Side-chain changes in a minibinder against a bacterial prolyl 4-hydroxylase domain protein

The target was the prolyl 4-hydroxylase alpha subunit Fe(2+) 2OG dioxygenase domain-containing protein from a Gammaproteobacteria bacterium.

Target sequence: MNIYKKITSKNGQCLNDKIMEGFLNHYQRDDIRKTHLFGGRYENIYLTEQHIPELAALIIEATNHAEDILQVKNLRAGFWFNFMPPESSTTLHTHDDDDELLSAVYYVSVTEHSGKLILYEKSNMPAPRKFEITPEAGKFIFFKPDVPHEVSSNNSTQSRLSIGFNFGQSYC

Starting minibinder: MELTPEELAEAEEIYAAKKPEIAKMTEEELDEEMEKIFKSPAFSPPVKRHLLFLLDRIDYKLDRRNRREQWR

The predicted pose of the binder on its target:
């Protein structure tokens, strides 16, 4: 796999409106876990298929893609929502914690100007190579967990909704 | 935002100076510290960005048990 792999979801176009509706109905509940607070915004919001049943098919599809990319079986997925109102961005980070074998993002509700995923590939040059990916609804972007990445500012008038994934093997 | 070798060294030095206190923090305390750094004018933007990147890795590790409980 190069720095990233783009895959069109088989389920996405049919599910995205329901996923967006379910997210908006639930994300402000008091019992929803949220992490990565920057500038008053939590970058990770942990809703599940218990809140949004339509996620079940998407999680299975994402996991199957990850298994095919890695040529392994029995992966498990962790996932979260990233909700970016206009003018917000997502900070530079990695998912590198030894358990993660592959990372992905899936675009639920996005526009061309709602913020680009920026990946930084290590190179022999003093600065890393930079890859900017315009979001497209219904698409996955898969990348290695140790790749530093961020999301540029949402310059649209609409909120951006995406789902982040990490895939790994269970130790249970 | 590009990071020069000098900016990298500055961010790493600040991180090293903060690390002993950060090692004693809860996840909630570290979140508060990172938000203070995010809002602070005391750091140039590239240095701030890299410092927060380093601290986020610690924050991510502190969250490991919660993440594992959510995996399917």
């Amino acid at each position: 796999m190069n720095i990233y792999k783009k895959i069109t979801s088989k389920n996405g176009q049919c599910l995205n409106d329901k996923i967006m509706e379910g997210f908006l109905n639930h994300y402000q509940r008091d019992d929803i876990r949220k992490t990565h607070l920057f500038g008053g915004r939590y970058e990770n919001i942990y809703l599940t298929e218990q809140h949004i049943p339509e996620l079940a098919a998407l999680i299975i599809e994402a996991t199957n893609h990850a298994e095919d990319i890695l040529q392994v079986k029995n992966l498990r997925a962790g996932f979260w929502f990233n909700f970016m109102p206009p003018e917000s961005s997502t900070t530079l980070h990695t998912h590198d914690d030894d358990d993660e074998l592959l990372s992905a993002v899936y675009y639920v509700s996005v526009t061309e100007h709602s913020g680009k995923l920026i990946l930084y590939e290590k190179s022999n040059m003093p600065a890393p190579r930079k890859f900017e990916i315009t979001p497209e609804a219904g698409k996955f972007i898969f990348f290695k967990p140790d790749v530093p990445h961020e999301v540029s500012s949402n310059n649209s008038t609409q909120s951006r909704l995406s789902i982040g994934f990490n895939f790994g093997q269970s130790y249970c | 935002m590009e990071l020069t070798p000098e900016e990298l060294a500055e961010a790493e030095e600040i991180y090293a100076a903060k690390k002993p206190e950060i090692a004693k923090m809860t996840e909630e305390e570290l979140d508060e510290e990172m938000e203070k750094i995010f809002k602070s004018p005391a750091f140039s933007p590239p240095v701030k960005r890299h410092l927060l990147f380093l601290l986020d890795r610690i924050d991510y590790k502190l969250d490991r048990r919660n993440r594992r409980e959510q995996w399917r």

All structures and binding effects described here, however plausible, were computed rather than measured.

1. Phe53Leu and Arg67Phe, in the binder's third helix, gave much weaker predicted binding than the starting design, which served as the template. Phe53 had rested against target Leu92, His93, Thr94 and Pro148, and Arg67 had paired with target Asp97 and Glu100. The mutant could not be placed reliably, so reduced packing and lost charge remained only possible causes.

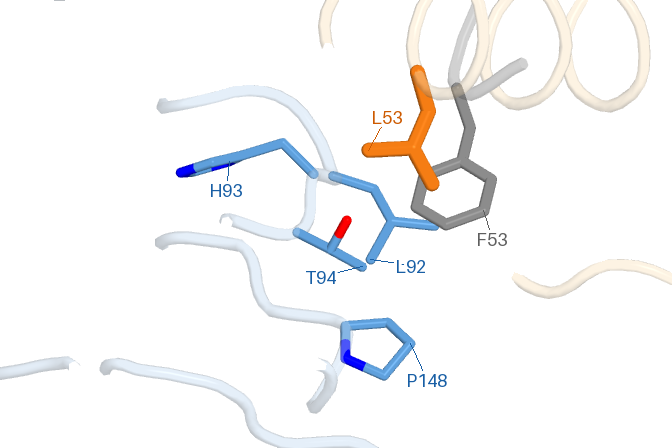
Phe53Leu beside target Leu92, His93, Thr94 and Pro148, with the old side chain gray, the new orange and the target blue. The close-ups each come from a single predicted structure, whose polar contacts are dashed; the description keeps to bonds found in a majority of the models.

2. The calculation strongly disfavored Asp63Thr with Arg72Asn. In the template, Asp63 on helix 3 formed a salt bridge with target Arg33, and the terminal Arg72 formed another with target Glu49. Neutral side chains could supply neither, and no dependable complex emerged.

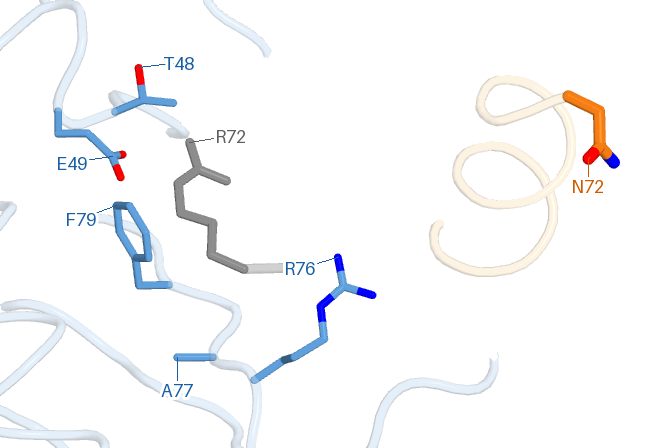
Arg72Asn, overlaid on the template's pose, near target Glu49, Ala77 and Phe79.

3. With Glu35Tyr in helix 2 and Arg49Tyr in helix 3, predicted binding was far weaker. Glu35 had hydrogen-bonded to the target backbone at Gly39 and Gly40, while Arg49 had engaged target Tyr120 and Glu150. Rigid rings may have suited these polar sites poorly, although the mutant's position was uncertain.

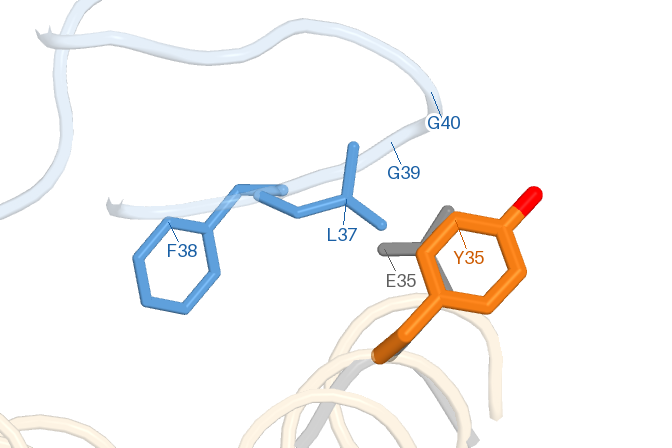
Glu35Tyr, overlaid on the template's pose, near target Phe38, Gly39 and Gly40.

4. Phe53Leu combined with Gln70His was heavily disfavored by the calculation, which found no convincing arrangement. Gln70, late in helix 3, had lain against target Tyr46. The recurrence of Leu53 suggested that the target patch around Leu92 preferred a broad ring, but that change was never tested alone.

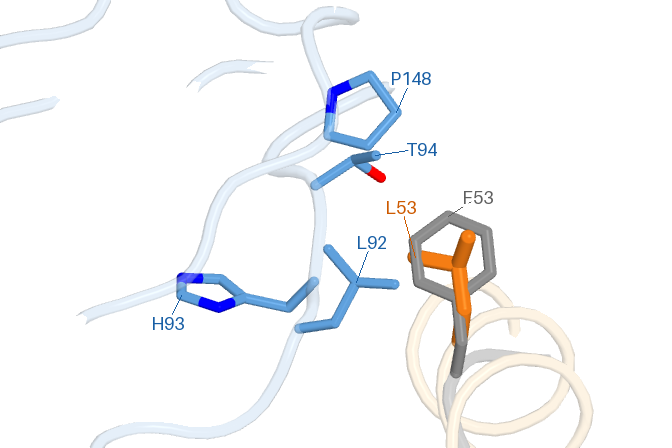
Phe53Leu among target Leu92, His93, Thr94 and Pro148.

5. Tyr60Ser and Arg72Asn made predicted binding much weaker. From the middle of helix 3, Tyr60 had contacted target His95, Asp97 and Glu100 and hydrogen-bonded to Glu100 and Asn166. Serine was probably too short to substitute, and the terminal arginine's charge was also gone. The binding geometry was unresolved.

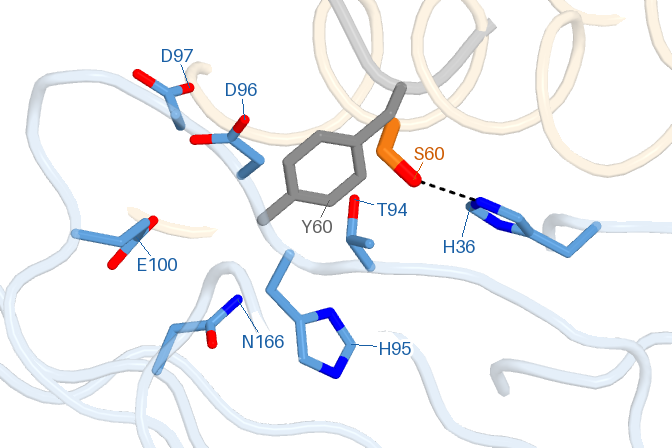
Tyr60Ser near target His95, Asp97, Glu100 and Asn166.

6. Predicted binding was far weaker for Asn66Asp with Arg72Phe. Asn66 on helix 3 had touched target Arg33, a seemingly reasonable partner for an acid. Phenylalanine, however, could not reproduce Arg72's salt bridge to target Glu49. Without a trustworthy model of the complex, the cause stayed open.

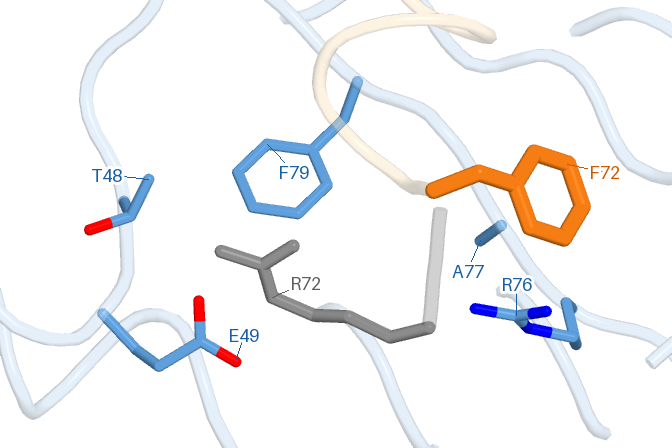
Arg72Phe, overlaid on the template's pose, near target Glu49 and Phe79.

7. Asp63His and Arg68Gly were strongly disfavored by the calculation and left the binder's placement uncertain. The original helix 3 residues had formed salt bridges with target Arg33 and Asp99, respectively. Besides removing a charge, the flexible glycine may have loosened the helix.

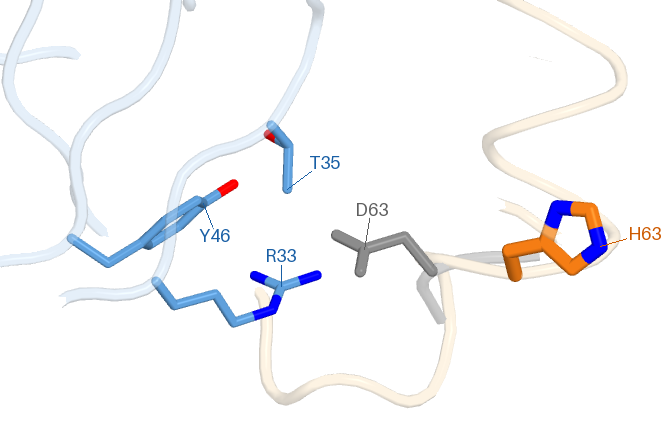
Asp63His, overlaid on the template's pose, near target Arg33, Thr35 and Tyr46.

8. Met34Lys in helix 2 and Asp56Asn in helix 3 gave much stronger predicted binding, and this mutant became the template. Lys34 kept methionine's contact with target Phe38. Whereas Asp56 had hydrogen-bonded to target His36, Asn56 bonded to target Thr91 and the Leu92 backbone and lay against His93. An amide can donate hydrogen bonds as well as accept them, which may explain the new partners. Binder Asp31 also gained contacts with target His36 and Leu37, while binder Glu35 and Phe38 lost some nearby. Neither change could be credited alone.

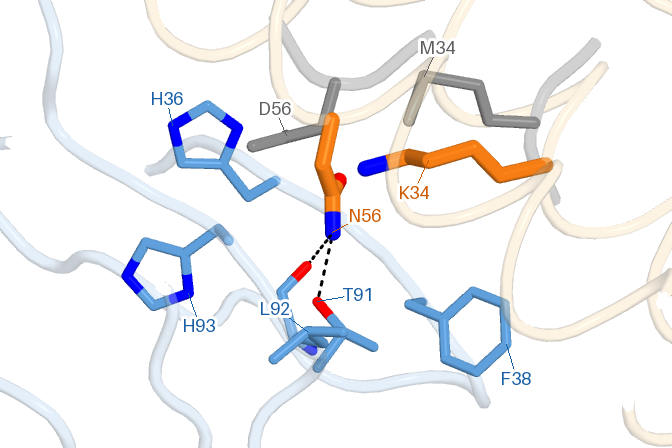
Asp56Asn and Met34Lys with target His36, Phe38, Thr91, Leu92 and His93.

9. Against the new template, Asp63Gly with Arg68Gly showed much weaker predicted binding. Asp63 had been pairing with target Arg33 and hydrogen-bonding to Thr35, His36 and Tyr46, whereas glycine only grazed Arg33. Gly68 gave up arginine's contacts with target Asp97, Asp99 and Tyr171. The binder shifted, plausibly because these anchors were missing.

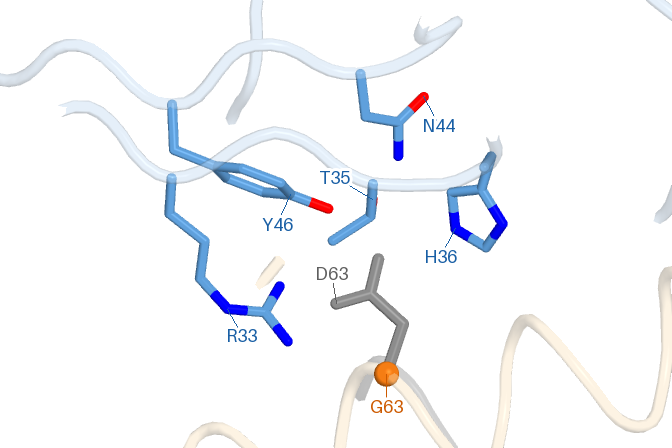
Asp63Gly near target Arg33, Thr35, His36 and Tyr46.

10. The calculation favored Phe38His in helix 2 with Arg64His in helix 3, and both were carried into the template. Binder His38 retained ring packing against target Phe38. His64 exchanged arginine's salt bridge to target Asp97 for a hydrogen bond to Asp99, while still touching Asp97 and Glu100. Binder Lys61 and Trp71 gained packing against target Asp97 and Asn166, respectively, so the benefit may have been spread across the interface.

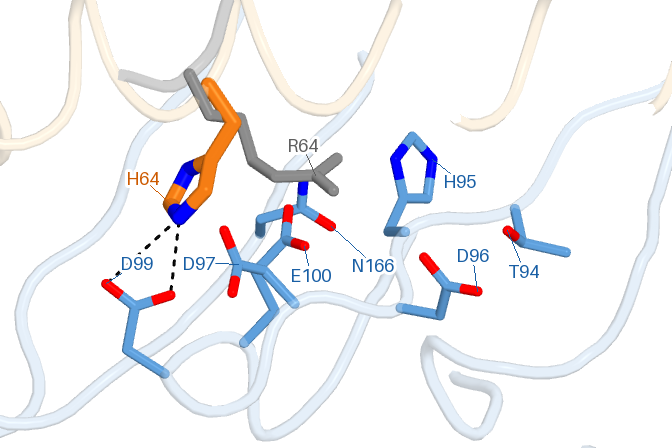
Arg64His beside target Asp97, Asp99 and Glu100.

11. Phe53Arg and Asn56Asp left predicted binding far weaker, with no credible docking geometry. One put a charge where a ring had met target Leu92 and Pro148, and the other removed the amide bonded to target Thr91 and Leu92. The starting design had docked with Asp56, which cast more suspicion on Arg53 for the loss of placement.

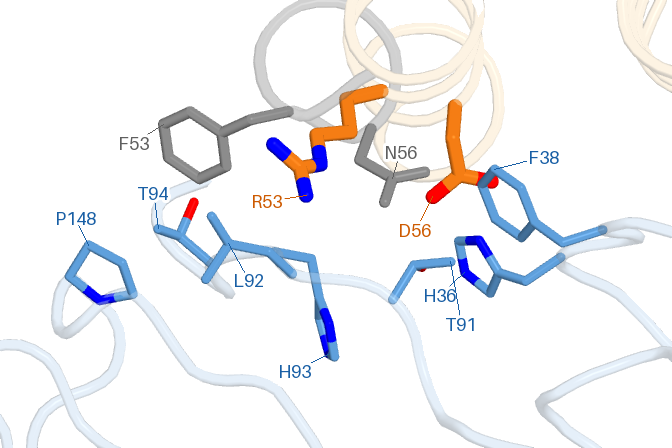
Asn56Asp and Phe53Arg near target Thr91, Leu92, His93 and Pro148.

12. For Arg49Met with Arg67Phe, predicted binding was weaker. Met49 lost the bonds to target Tyr120 and Glu150 and found no lasting partner. Phe67 stayed against target Tyr46 and no longer held a positive charge near target Arg33. Any relief of repulsion was apparently outweighed, perhaps by the losses at position 49.

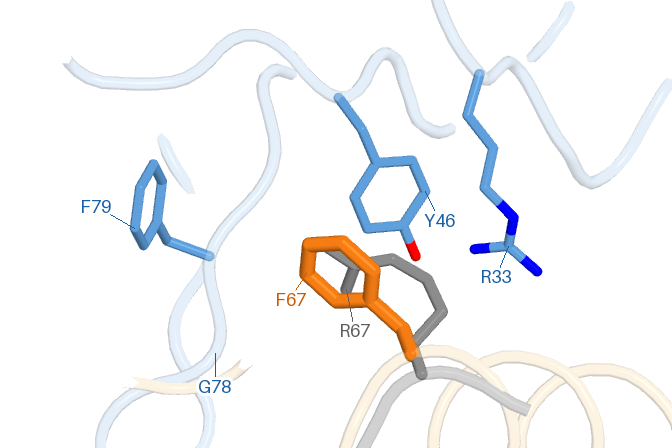
Arg67Phe near target Arg33 and Tyr46.

13. Glu2Met, in the N-terminal loop, and Glu35Phe were strongly disfavored by the calculation. Met2 made fuller contact with target Ala127, and Phe35 replaced a hydrogen bond to the target Gly39 backbone with packing against target Phe38 and Gly39. Elsewhere, binder Arg57 lost its salt bridge to target Asp96, and binder Tyr60 switched partners. The added nonpolar contact seemingly did not compensate.

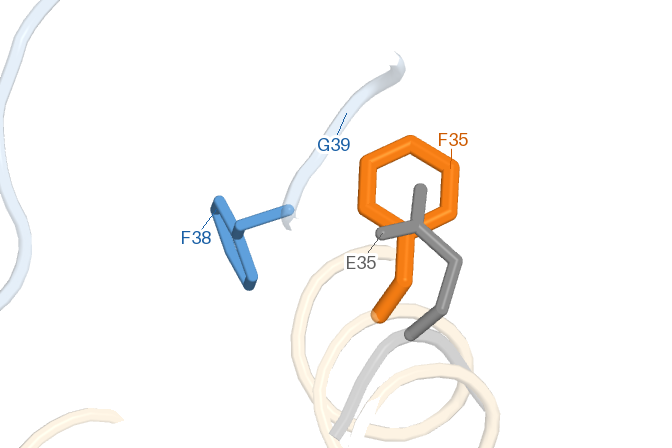
Glu35Phe beside target Phe38 and Gly39.

14. His64Arg and Arg65Pro resulted in weaker predicted binding. Arg64 regained its salt bridge to target Asp97 but lacked histidine's bond to Asp99. Pro65 lost Arg65's pairing with target Asp97 and met target Tyr46 and Trp80 as the binder moved. Proline may have distorted helix 3, though its effect was not isolated.

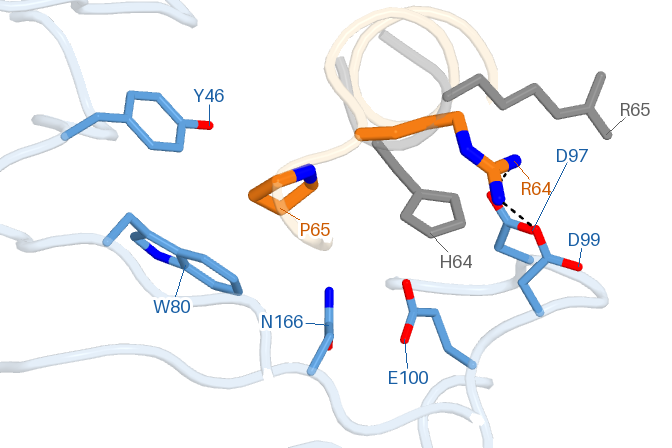
His64Arg and Arg65Pro with target Tyr46, Trp80, Asp97 and Asp99.

15. The calculation heavily disfavored Glu27Gln with Tyr60Ser. On helix 2, Gln27 lost the salt bridge to target Arg33. Ser60 hydrogen-bonded to target His36, but tyrosine had packed among His36, His93 and His95 and reached Glu43, so the site was probably underfilled. Binder Asp31 and Asp63 also lost contacts.

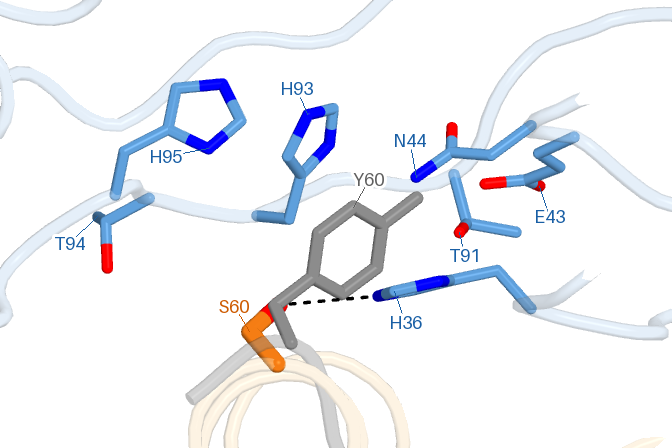
Tyr60Ser among target His36, Glu43, His93 and His95.

16. Asn56Gln and Asp63Leu gave far weaker predicted binding, and no reliable complex was obtained. Glutamine's extra methylene may have misaligned the amide with target Thr91 and Leu92. Leucine could offer none of Asp63's polar bonds to target Arg33, Thr35, His36 and Tyr46.

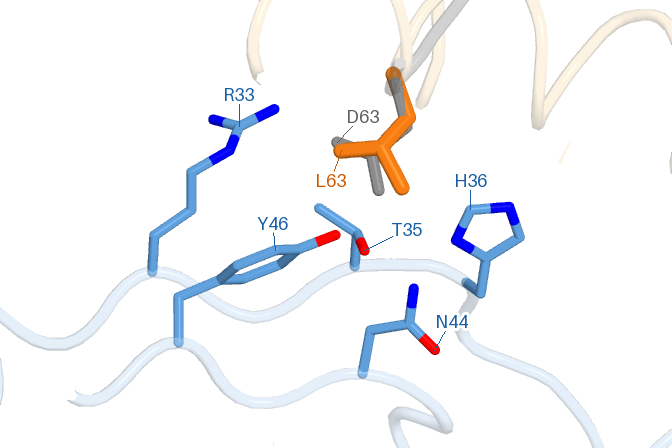
Asp63Leu near target Arg33, Thr35, His36 and Tyr46.

17. Asp31Tyr with Arg68Glu was disfavored by the calculation. On helix 2, Tyr31 added packing against target Thr35 and bonded to the backbone of His36 instead of Leu37. Glu68 paired with target Arg76 in place of Asp99. The cost may have lain elsewhere, since binder Arg65 and Trp71 lost their respective bonds to target Asp97 and Arg76.

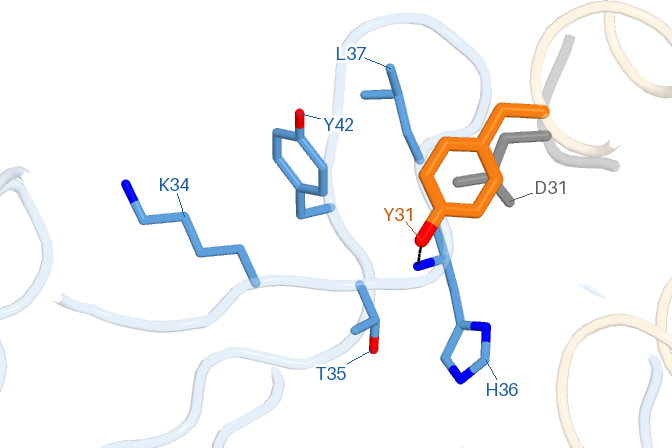
Asp31Tyr beside target Thr35, His36 and Leu37.

18. With Phe53Asp and Asp63Gln, predicted binding was much weaker and the binder's position was undetermined. Aspartate was probably too small and too polar for the target patch at Leu92 and Pro148. Glutamine could still form hydrogen bonds but lacked the charge that had complemented target Arg33.

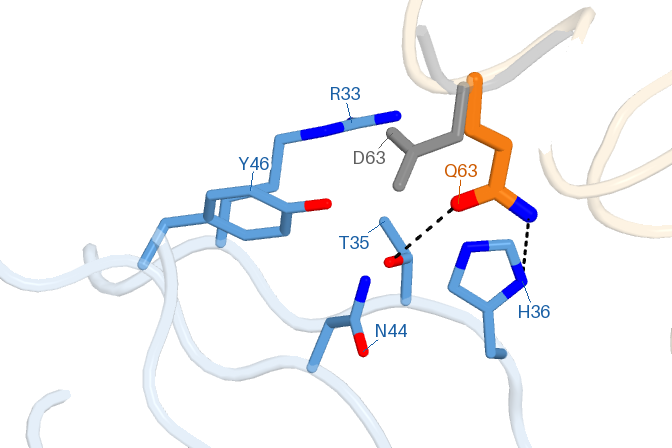
Asp63Gln near target Arg33, Thr35, His36 and Tyr46.

The best design was mutant 10, which carried Met34Lys, Phe38His, Asp56Asn and Arg64His. Its interface was modelled with confidence, and its predicted binding was much stronger than that of the starting design.

Final sequence: MELTPEELAEAEEIYAAKKPEIAKMTEEELDEEKEKIHKSPAFSPPVKRHLLFLLNRIDYKLDHRNRREQWR

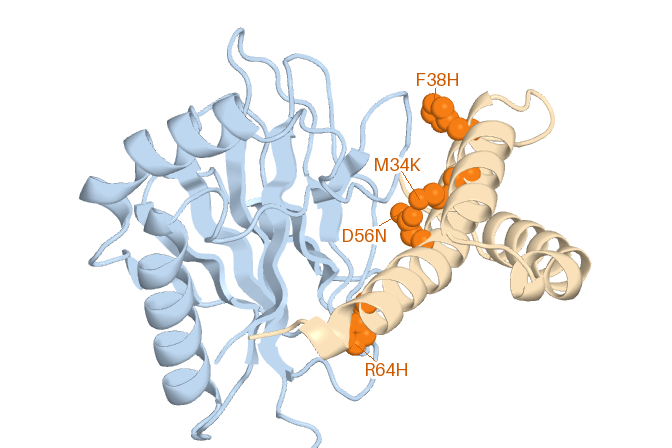
The final complex, with the target pale blue, the binder pale orange and the side chains changed from the start as orange spheres.

Overall, the predictions favored a largely polar interface carried by binder helix 3, although paired changes left each individual preference an inference. The best design placed an aromatic ring at 53 against target Leu92 and Pro148, a short amide at 56 beside target Thr91, tyrosine at 60 among the target histidines, and a small acid at 63 facing target Arg33. Binder arginines 49, 57, 65, 68 and 72 met target acids, His64 bonded to target Asp99, and Trp71, never varied, lay across the target's strands. On helix 2, the calculation favored Lys34 and His38 against target Phe38, with acids retained at 27, 31 and 35.

The combinations to avoid, by these predictions, were those that removed the rings at 53 or 60, replaced Asp63 or Asn56, put glycine or proline into helix 3, or traded bonded charged side chains for hydrophobic bulk.